The target is a bacterial BrnT family toxin.

Target sequence: MPSFEFDANKSALNKEKHGLDFEESKELWKGPVFEFPVREKMREMRYVALGKIDGNPYTGIVSYRGATIRIISVRPSNQREIEQYAVSIKKTESRISKA

Starting binder sequence: DDDEPEKVREFKRKFRRYMKKHGGDTKELYEFMQKLIDEMGVDNPEVLIKAAIFYLEMMQKINS

A model of the two together, with the target as the first chain:
Amino acid sequence: MPSFEFDANKSALNKEKHGLDFEESKELWKGPVFEFPVREKMREMRYVALGKIDGNPYTGIVSYRGATIRIISVRPSNQREIEQYAVSIKKTESRISKA
Amino acid sequence: DDDEPEKVREFKRKFRRYMKKHGGDTKELYEFMQKLIDEMGVDNPEVLIKAAIFYLEMMQKINS
């Protein structure tokens, strides 16, 4: 498991709004995750993370501080995000197999 | 869909216009996507997610 950090108040708001807090969201990184850069402000890049928690699809926004993952938002995936995960993770798994 | 945030609709309009005018070099389109998100001041997680998904879908069409 990676190291994580997050704002406790935002974690509580995420649970109220989306049904899980950021402690629960750490489970996303127990399986295959596709991450894609979406904002390159100055020294802090944001990533979309697509993955699964207990077999259910979830989508999040994170940033990195070294190897530590800062969780910004996590919620259940919609259909387009589910489809994008399927396509993207196949490409990632294919590259790993060749290596 | 019809309930998308206005920032997502703005992103899509500007990105489609750029693609139409400049074509489909993947590196150039990626750099434009990043520049557009930064210029629009997008910080909202939902807008970031939807913009990224739209971009990835467009790249799949080009590379298919």
């Amino acid at each position: 498991m990676p190291s994580f950090e997050f704002d406790a108040n935002k974690s509580a708001l995420n649970k109220e709004k989306h049904g899980l807090d950021f402690e629960e969201s750490k489970e996303l990184w127990k399986g295959p995750v596709f991450e894609f850069p979406v904002r390159e402000k100055m020294r802090e890049m944001r990533y979309v993370a697509l993955g699964k928690i207990d077999g259910n699809p979830y989508t999040g926004i994170v940033s990195y501080r070294g190897a530590t993952i800062r969780i910004i938002s996590v919620r259940p995936s919609n259909q387009r995000e589910i489809e994008q995960y399927a396509v993207s993770i196949k490409k990632t798994e294919s590259r790993i197999s060749k290596a | 869909d019809d309930d998308e945030p206005e920032k997502v609709r703005e992103f899509k309009r500007k990105f489609r216009r750029y693609m139409k005018k400049h074509g489909g070099d993947t590196k150039e389109l990626y750099e434009f996507m990043q520049k557009l998100i930064d210029e629009m001041g997008v910080d909202n997680p939902e807008v970031l997610i939807k913009a990224a998904i739209f971009y990835l879908e467009m790249m799949q069409k080009i590379n298919s």

All structures and changes in binding described here are computed predictions, not measurements.

Design 1 applies E4D/P45L/L48E/L56H to the starting binder, the initial parent sequence. Glu4 grazes target Arg80, Pro45 rests on target Ile61 and Ser73, Leu48 on target Val38 and Ile61, and Leu56 on target Phe36 and Gln84. Predicted binding is much weaker. Glu48 forms salt bridges with target Arg39 and Arg46 but leaves Ile61, Leu45 meets target Ile61 and Ile72, and His56 keeps only Phe36. Binder Tyr30 and Met33 also lose Phe36, so the new charge pairs may not repay the lost hydrophobic contact.

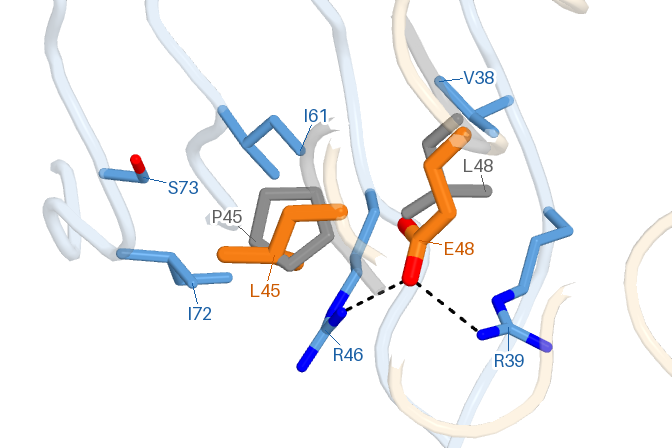
L48E and P45L near target Val38, Arg39, Arg46 and Ile61, with old side chains in gray, new ones in orange and target residues in blue. In every panel, a dashed line is a polar contact in that particular model; the text goes by what most predictions agree on, which may be fewer bonds.

Design 2 introduces V42I/E46D. The backbone of loop residue Val42 hydrogen-bonds to target Arg39, while Glu46, in helix 3, lies against target Arg75 and forms a salt bridge with it. The pair is expected to enhance affinity and enters the parent sequence. Ile42 and Asp46 preserve the hydrogen bond and the bridge. Nearby, binder Asp38 pairs with target Arg39 and binder Met33 reaches target Val38, though binder Gln34 loosens. A small shift in fit may explain the gain, which cannot be assigned to either mutation.

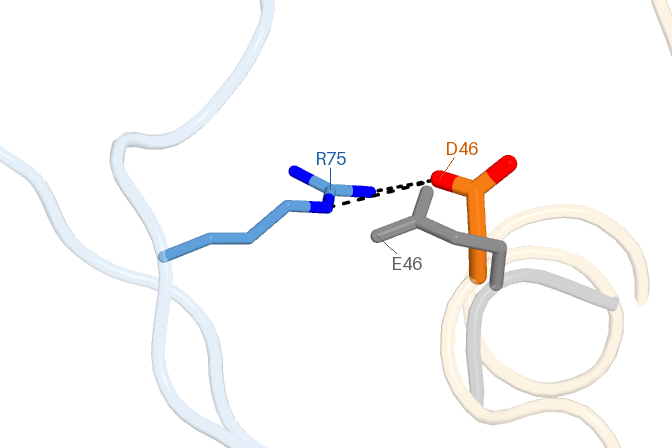
E46D beside target Arg75.

Design 3 makes A52L/I53L in helix 3. Ala52 touches target Val38, and Ile53 nestles among target Leu50, Arg80, Glu81 and Gln84. Predicted affinity falls sharply. Leu52 adds target Phe36 and Val48, but Leu53 gives up Leu50 and Glu81, and binder Tyr30 and Met33 come off Phe36. Extra bulk at 52 may crowd helix 2 away from the target.

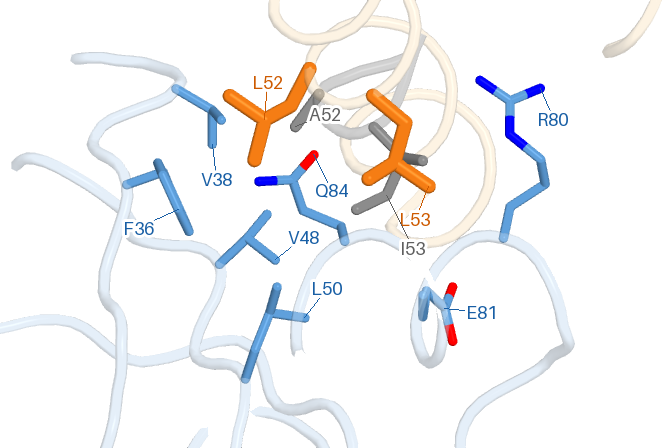
A52L and I53L among target Phe36, Val38, Val48, Leu50 and Glu81.

Design 4 carries D1F/I37V/I49Q/L56Y. Asp1 brushes target Arg80, Ile37 leans on target Arg39, Ile49 contacts target Thr59, Ile61 and Glu81, and Leu56 contacts target Phe36 and Gln84. The set is expected to reduce affinity greatly. No reliable binding mode emerges, so the new contacts are unknown. Burying a polar amide at 49 is one plausible cost.

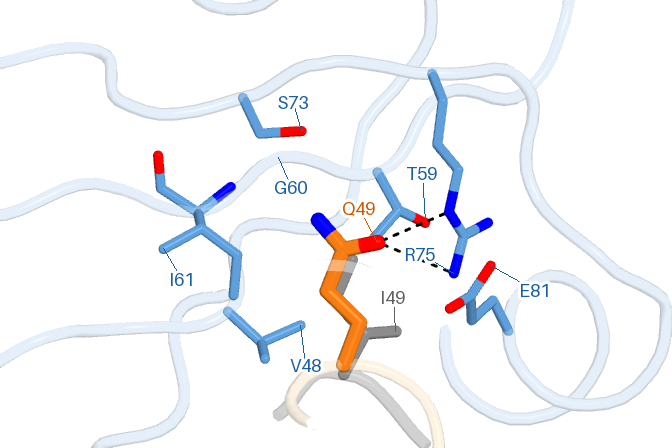
I49Q near target Val48, Thr59, Ile61 and Glu81.

In design 5, Q34E/L56F replaces a glutamine that only skims the target's Pro37 to Glu40 stretch and Met45, and the leucine against target Phe36 and Gln84. Predicted binding is far weaker. Glu34 gains a salt bridge to target Arg39, but binder Asp43 loses its bridge to target Arg46. Phe56 holds only Phe36, which binder Tyr30 and Met33 release, suggesting that the larger ring disturbs its neighbors.

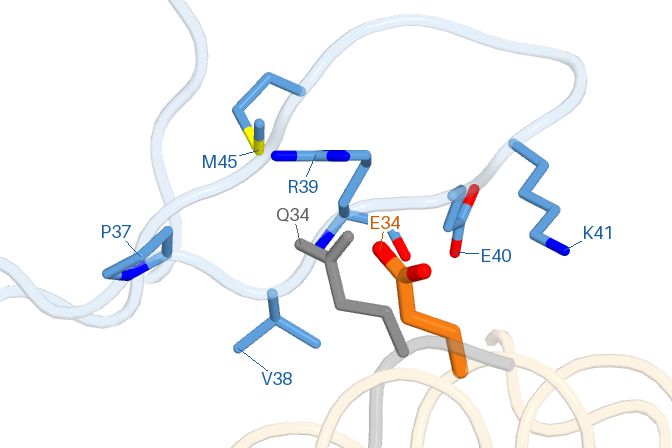
Q34E near target Val38, Arg39, Glu40 and Met45.

Design 6 combines I37V/I42M/I53A/Y55L. Ile37 and the Ile42 backbone engage target Arg39, Ile53 sits by target Leu50, Arg80, Glu81 and Gln84, and Tyr55 meets target Phe36. A large loss of affinity is predicted, and the binder cannot be placed with confidence. Shrinking 53 and removing the ring at 55 could leave gaps along helix 3.

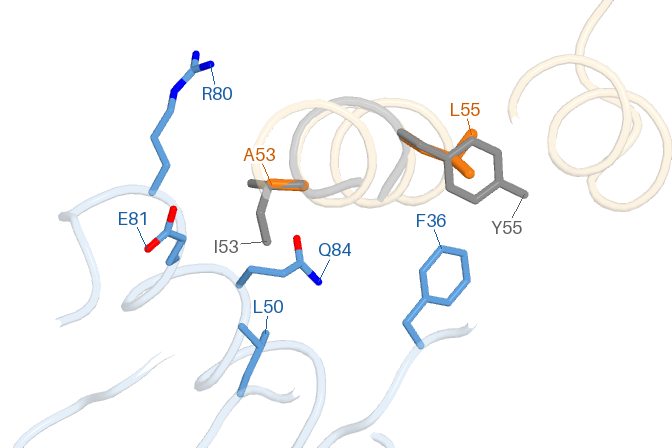
I53A and Y55L, overlaid on the parent's pose, with target Phe36, Leu50, Glu81 and Gln84.

Design 7 is Q34H/A52L/Y55H/Q60L. Gln34 lies loosely along target Pro37 to Glu40, Ala52 touches target Val38, Tyr55 touches target Phe36, and Gln60 hydrogen-bonds to target Gln84 while contacting Val87. Predicted binding is much weaker, with no dependable model of the complex. A52L recurs from design 3, making crowding a suspect, although Leu60 also cannot supply the side-chain hydrogen bond.

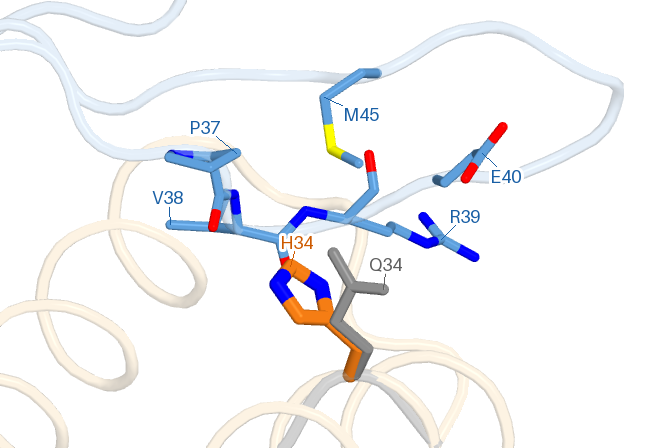
Q34H, overlaid on the parent's pose, near target Pro37, Val38 and Met45.

Design 8 brings Y30H/Q34L/Y55F/Q60N. Tyr30 covers target Phe36 and Pro37 and hydrogen-bonds to the Pro37 backbone, and Gln34 makes only glancing contact nearby. Tyr55 rests on target Phe36, and Gln60 engages target Gln84 and Val87. Predicted binding is stronger, and all four mutations join the parent sequence.

His30 and Phe55 retain their predecessors' contacts, and Asn60 keeps the hydrogen bond while losing Val87. Leu34 settles onto target Val38 and Met45, both natural partners for an aliphatic side chain. Binder Ile49 and Leu56 also reach target Val48 and Phe34, respectively, and the Ile37 backbone bonds to target Arg39. Fuller hydrophobic coverage is a likely reason, though no single mutation is isolated.

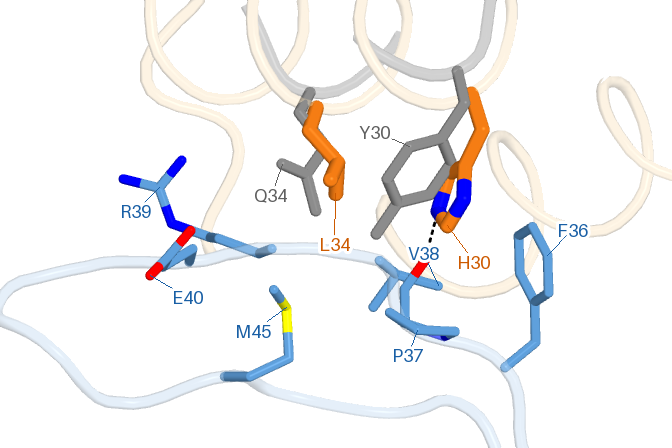
Y30H and Q34L with target Phe36, Pro37, Val38 and Met45.

Design 9 tests K12S/I37F/L48E/N60I. Lys12 sits near the like-charged target Arg80, Ile37 holds target Arg39, Leu48 contacts target Val38 and Arg39, and Asn60 bonds to target Gln84. The combination is expected to reduce affinity substantially. Ser12 leaves the interface, Phe37 trades Arg39 for Val38, and Ile60 trades its hydrogen bond for contact with target Val87. Glu48 pairs with target Arg46 but abandons the leucine's contacts. As in design 1, a salt bridge seems a poor substitute for nonpolar packing.

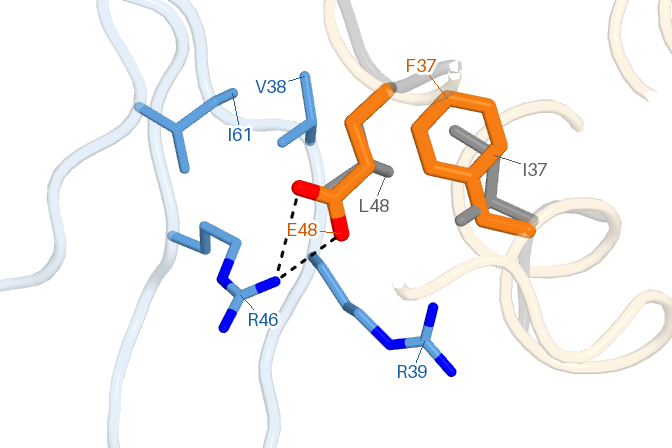
L48E and I37F near target Val38, Arg39 and Arg46.

With M33V/D46Q, design 10 alters the methionine spanning target Phe36 and Val38 and the aspartate paired with target Arg75. Predicted binding is weaker. Val33 makes no lasting contact, presumably because it is too short. Gln46 still touches Arg75, but a neutral hydrogen bond replaces the salt bridge. Either change could account for the decline.

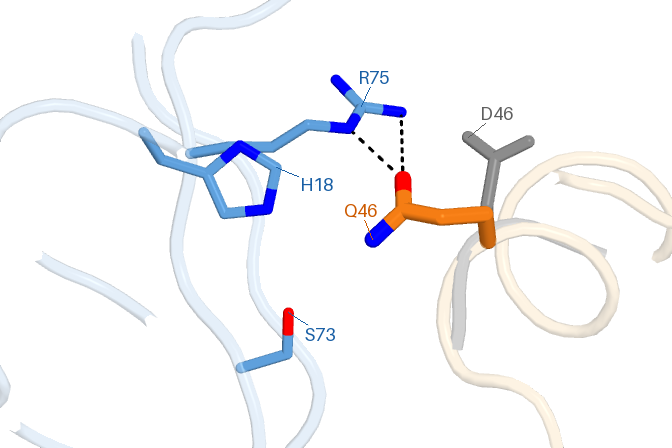
D46Q near target His18, Ser73 and Arg75.

Design 11 makes H30K/P45R. His30 lies on target Phe36 and Pro37 and bonds to the latter's backbone, while Pro45 touches target Ser73. Expected affinity drops steeply, and the binder's position is uncertain. Lysine lacks a flat ring to lay against Phe36, and arginine brings positive charge toward an already arginine-rich surface.

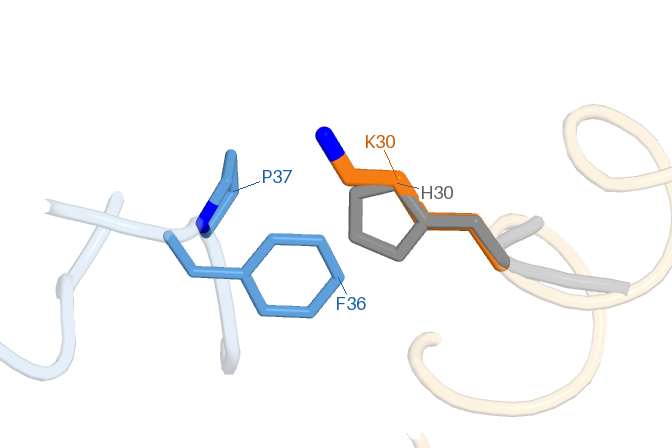
H30K, overlaid on the parent's pose, beside target Phe36 and Pro37.

Design 12 introduces D43Y/I49V/A52K/E57R. Asp43 bridges target Arg39 and Arg46, Ile49 contacts target Val48, Thr59, Ile61 and Glu81, Ala52 touches target Val38, and Glu57 pairs with target Arg80. Predicted binding is far weaker, and no trustworthy complex results. Removing two acids and adding two bases probably clashes with the target's arginines, and lysine may be too large for position 52.

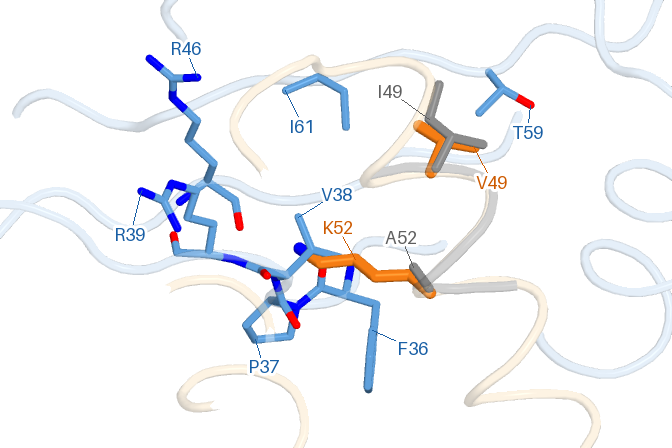
I49V and A52K, overlaid on the parent's pose, near target Val38, Arg39, Thr59 and Ile61.

Design 13 pairs L34F/I53D. Leu34 sits on target Val38 and Met45, and Ile53 among target Leu50, Arg80, Glu81 and Gln84. These mutations are expected to reduce affinity greatly and yield no well-defined binding mode. Despite the nearby Arg80, an aspartate at 53 would face nonpolar Leu50 and acidic Glu81, a likely mismatch. The share of the phenylalanine at 34 is unresolved.

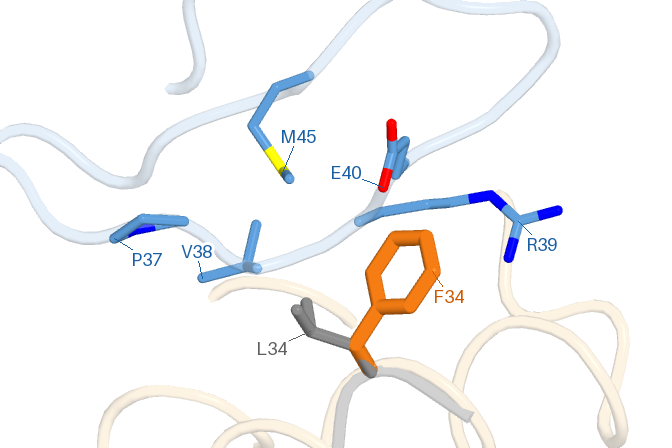
L34F, overlaid on the parent's pose, near target Pro37, Val38, Arg39 and Met45.

Design 14 carries E4N/L34R/A52N/F54L. Glu4 and Phe54 only graze target Arg80, Leu34 contacts target Val38 and Met45, and Ala52 contacts Val38. Predicted affinity is much lower, without a credible placement for the binder. Arg34 and Asn52 would put charged and polar groups against nonpolar Val38, and Arg34 might also repel target Arg39.

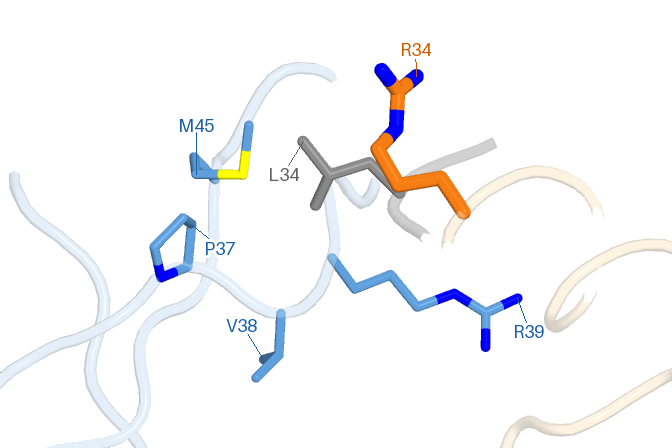
L34R near target Val38, Arg39 and Met45.

Design 15 applies F32Y/I37V in helix 2. Phe32 has no persistent target contact, while Ile37 engages target Arg39 through both side chain and backbone. Predicted binding is essentially unchanged, and the parent sequence stays. Tyr32 remains off the interface and Val37 keeps both interactions, though a few contacts lapse elsewhere. This suggests that I37V is not the main liability in designs 4 and 6.

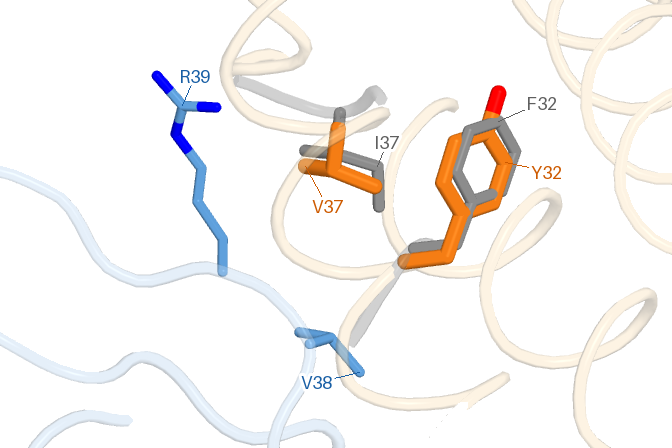
I37V and F32Y with target Val38 and Arg39.

Design 16 combines L34F/I53T/F54W/L56N. Leu34 contacts target Val38 and Met45, Ile53 lies between target Leu50 and the helix bearing Arg80, and Phe54 brushes that arginine. Leu56 touches target Phe34, Phe36 and Gln84. Predicted binding is much weaker. Binder Phe34 spreads onto target Pro37 and Arg39, but binder His30 loses its hold, perhaps displaced by the ring. Trp54 meets Arg80 and Asn56 bonds to Gln84, yet Thr53 loses Leu50 and Asn56 loses target Phe34, probably thinning the hydrophobic interface.

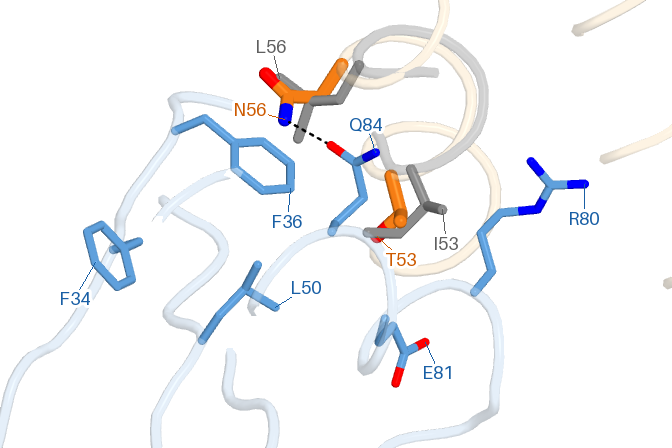
I53T and L56N among target Phe34, Phe36, Leu50 and Gln84.

In design 17, E4L/E57Y removes one glutamate that skims target Arg80 and another that forms a salt bridge with it. Affinity is expected to stay about the same, so neither mutation is kept. Leu4 makes no stable contact, and Tyr57 only brushes target Gln84. The bridge appears dispensable, perhaps because it is exposed to water.

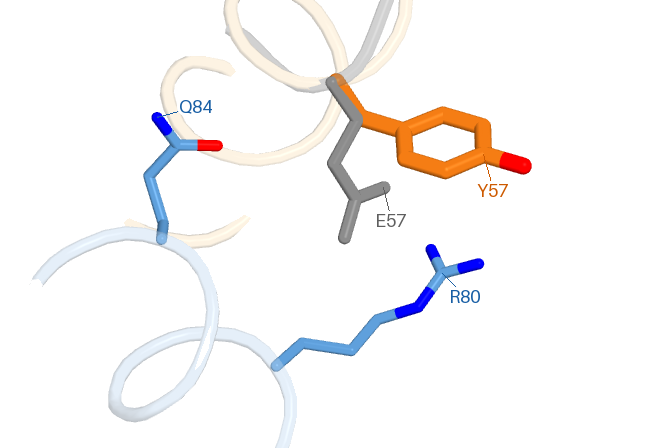
E57Y near target Arg80 and Gln84.

Design 18 makes L48D/E57F. Leu48 rests on target Val38 and Arg39, and Glu57 pairs with target Arg80. Predicted binding is far weaker, and the complex cannot be modelled reliably. Because design 17 tolerates an aromatic residue at 57, the acid at 48 is the likelier cause, consistent with designs 1 and 9.

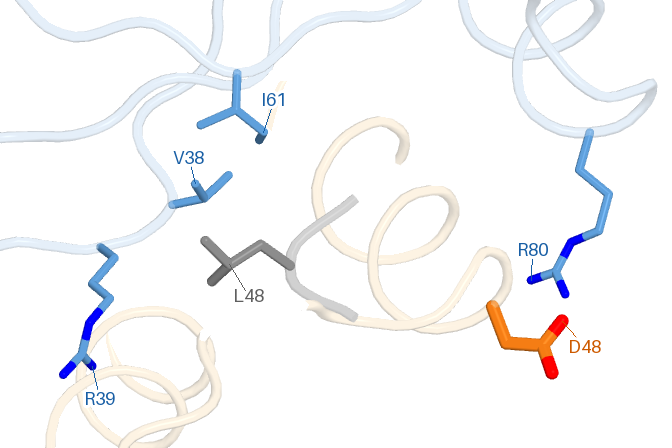
L48D, overlaid on the parent's pose, near target Val38, Arg39 and Ile61.

The best overall is design 8, which differs from the start by Y30H/Q34L/V42I/E46D/Y55F/Q60N. It has stronger predicted binding than the starting binder and a confidently modelled interface.

Final binder sequence: DDDEPEKVREFKRKFRRYMKKHGGDTKELHEFMLKLIDEMGIDNPDVLIKAAIFFLEMMNKINS

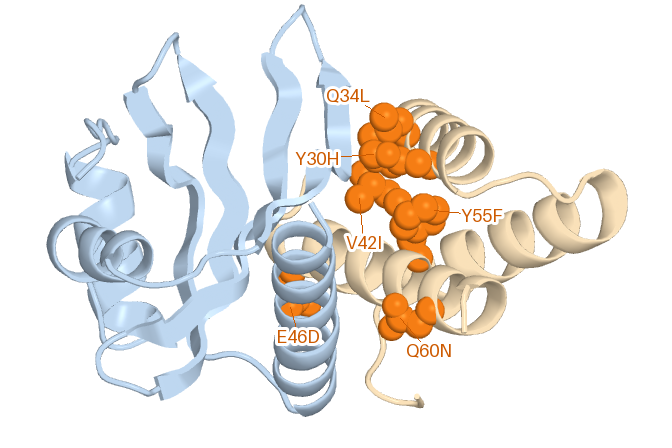
The final complex, with the target in pale blue, the binder in pale orange and side chains that differ from the start as orange spheres.

The predictions favor close hydrophobic coverage of the target's strands, especially Phe36 and Val38. On binder helix 2, that means a hydrogen-bonding ring at 30, a long nonpolar side chain at 33, leucine at 34, and isoleucine or valine at 37. On helix 3, they favor Leu48 against target Val38, Ile49 against target Val48 and Ile61, a small Ala52, Ile53 reaching target Leu50, and Phe55 and Leu56 against target Phe36. Around this patch, they favor acids at binder positions 38, 43 and 46 facing target Arg39, Arg46 and Arg75, and an amide at 60 for target Gln84. Binder positions 4, 32 and 57 appear more permissive.

The predictions disfavor acids at 48, larger residues at 52, polar or smaller replacements for Ile49 and Ile53, replacing Leu56, and added positive charge near the target's arginines. Since every design changes several residues, these preferences are inferred from combinations, but new salt bridges repeatedly fail to rescue predicted binding when hydrophobic packing is lost.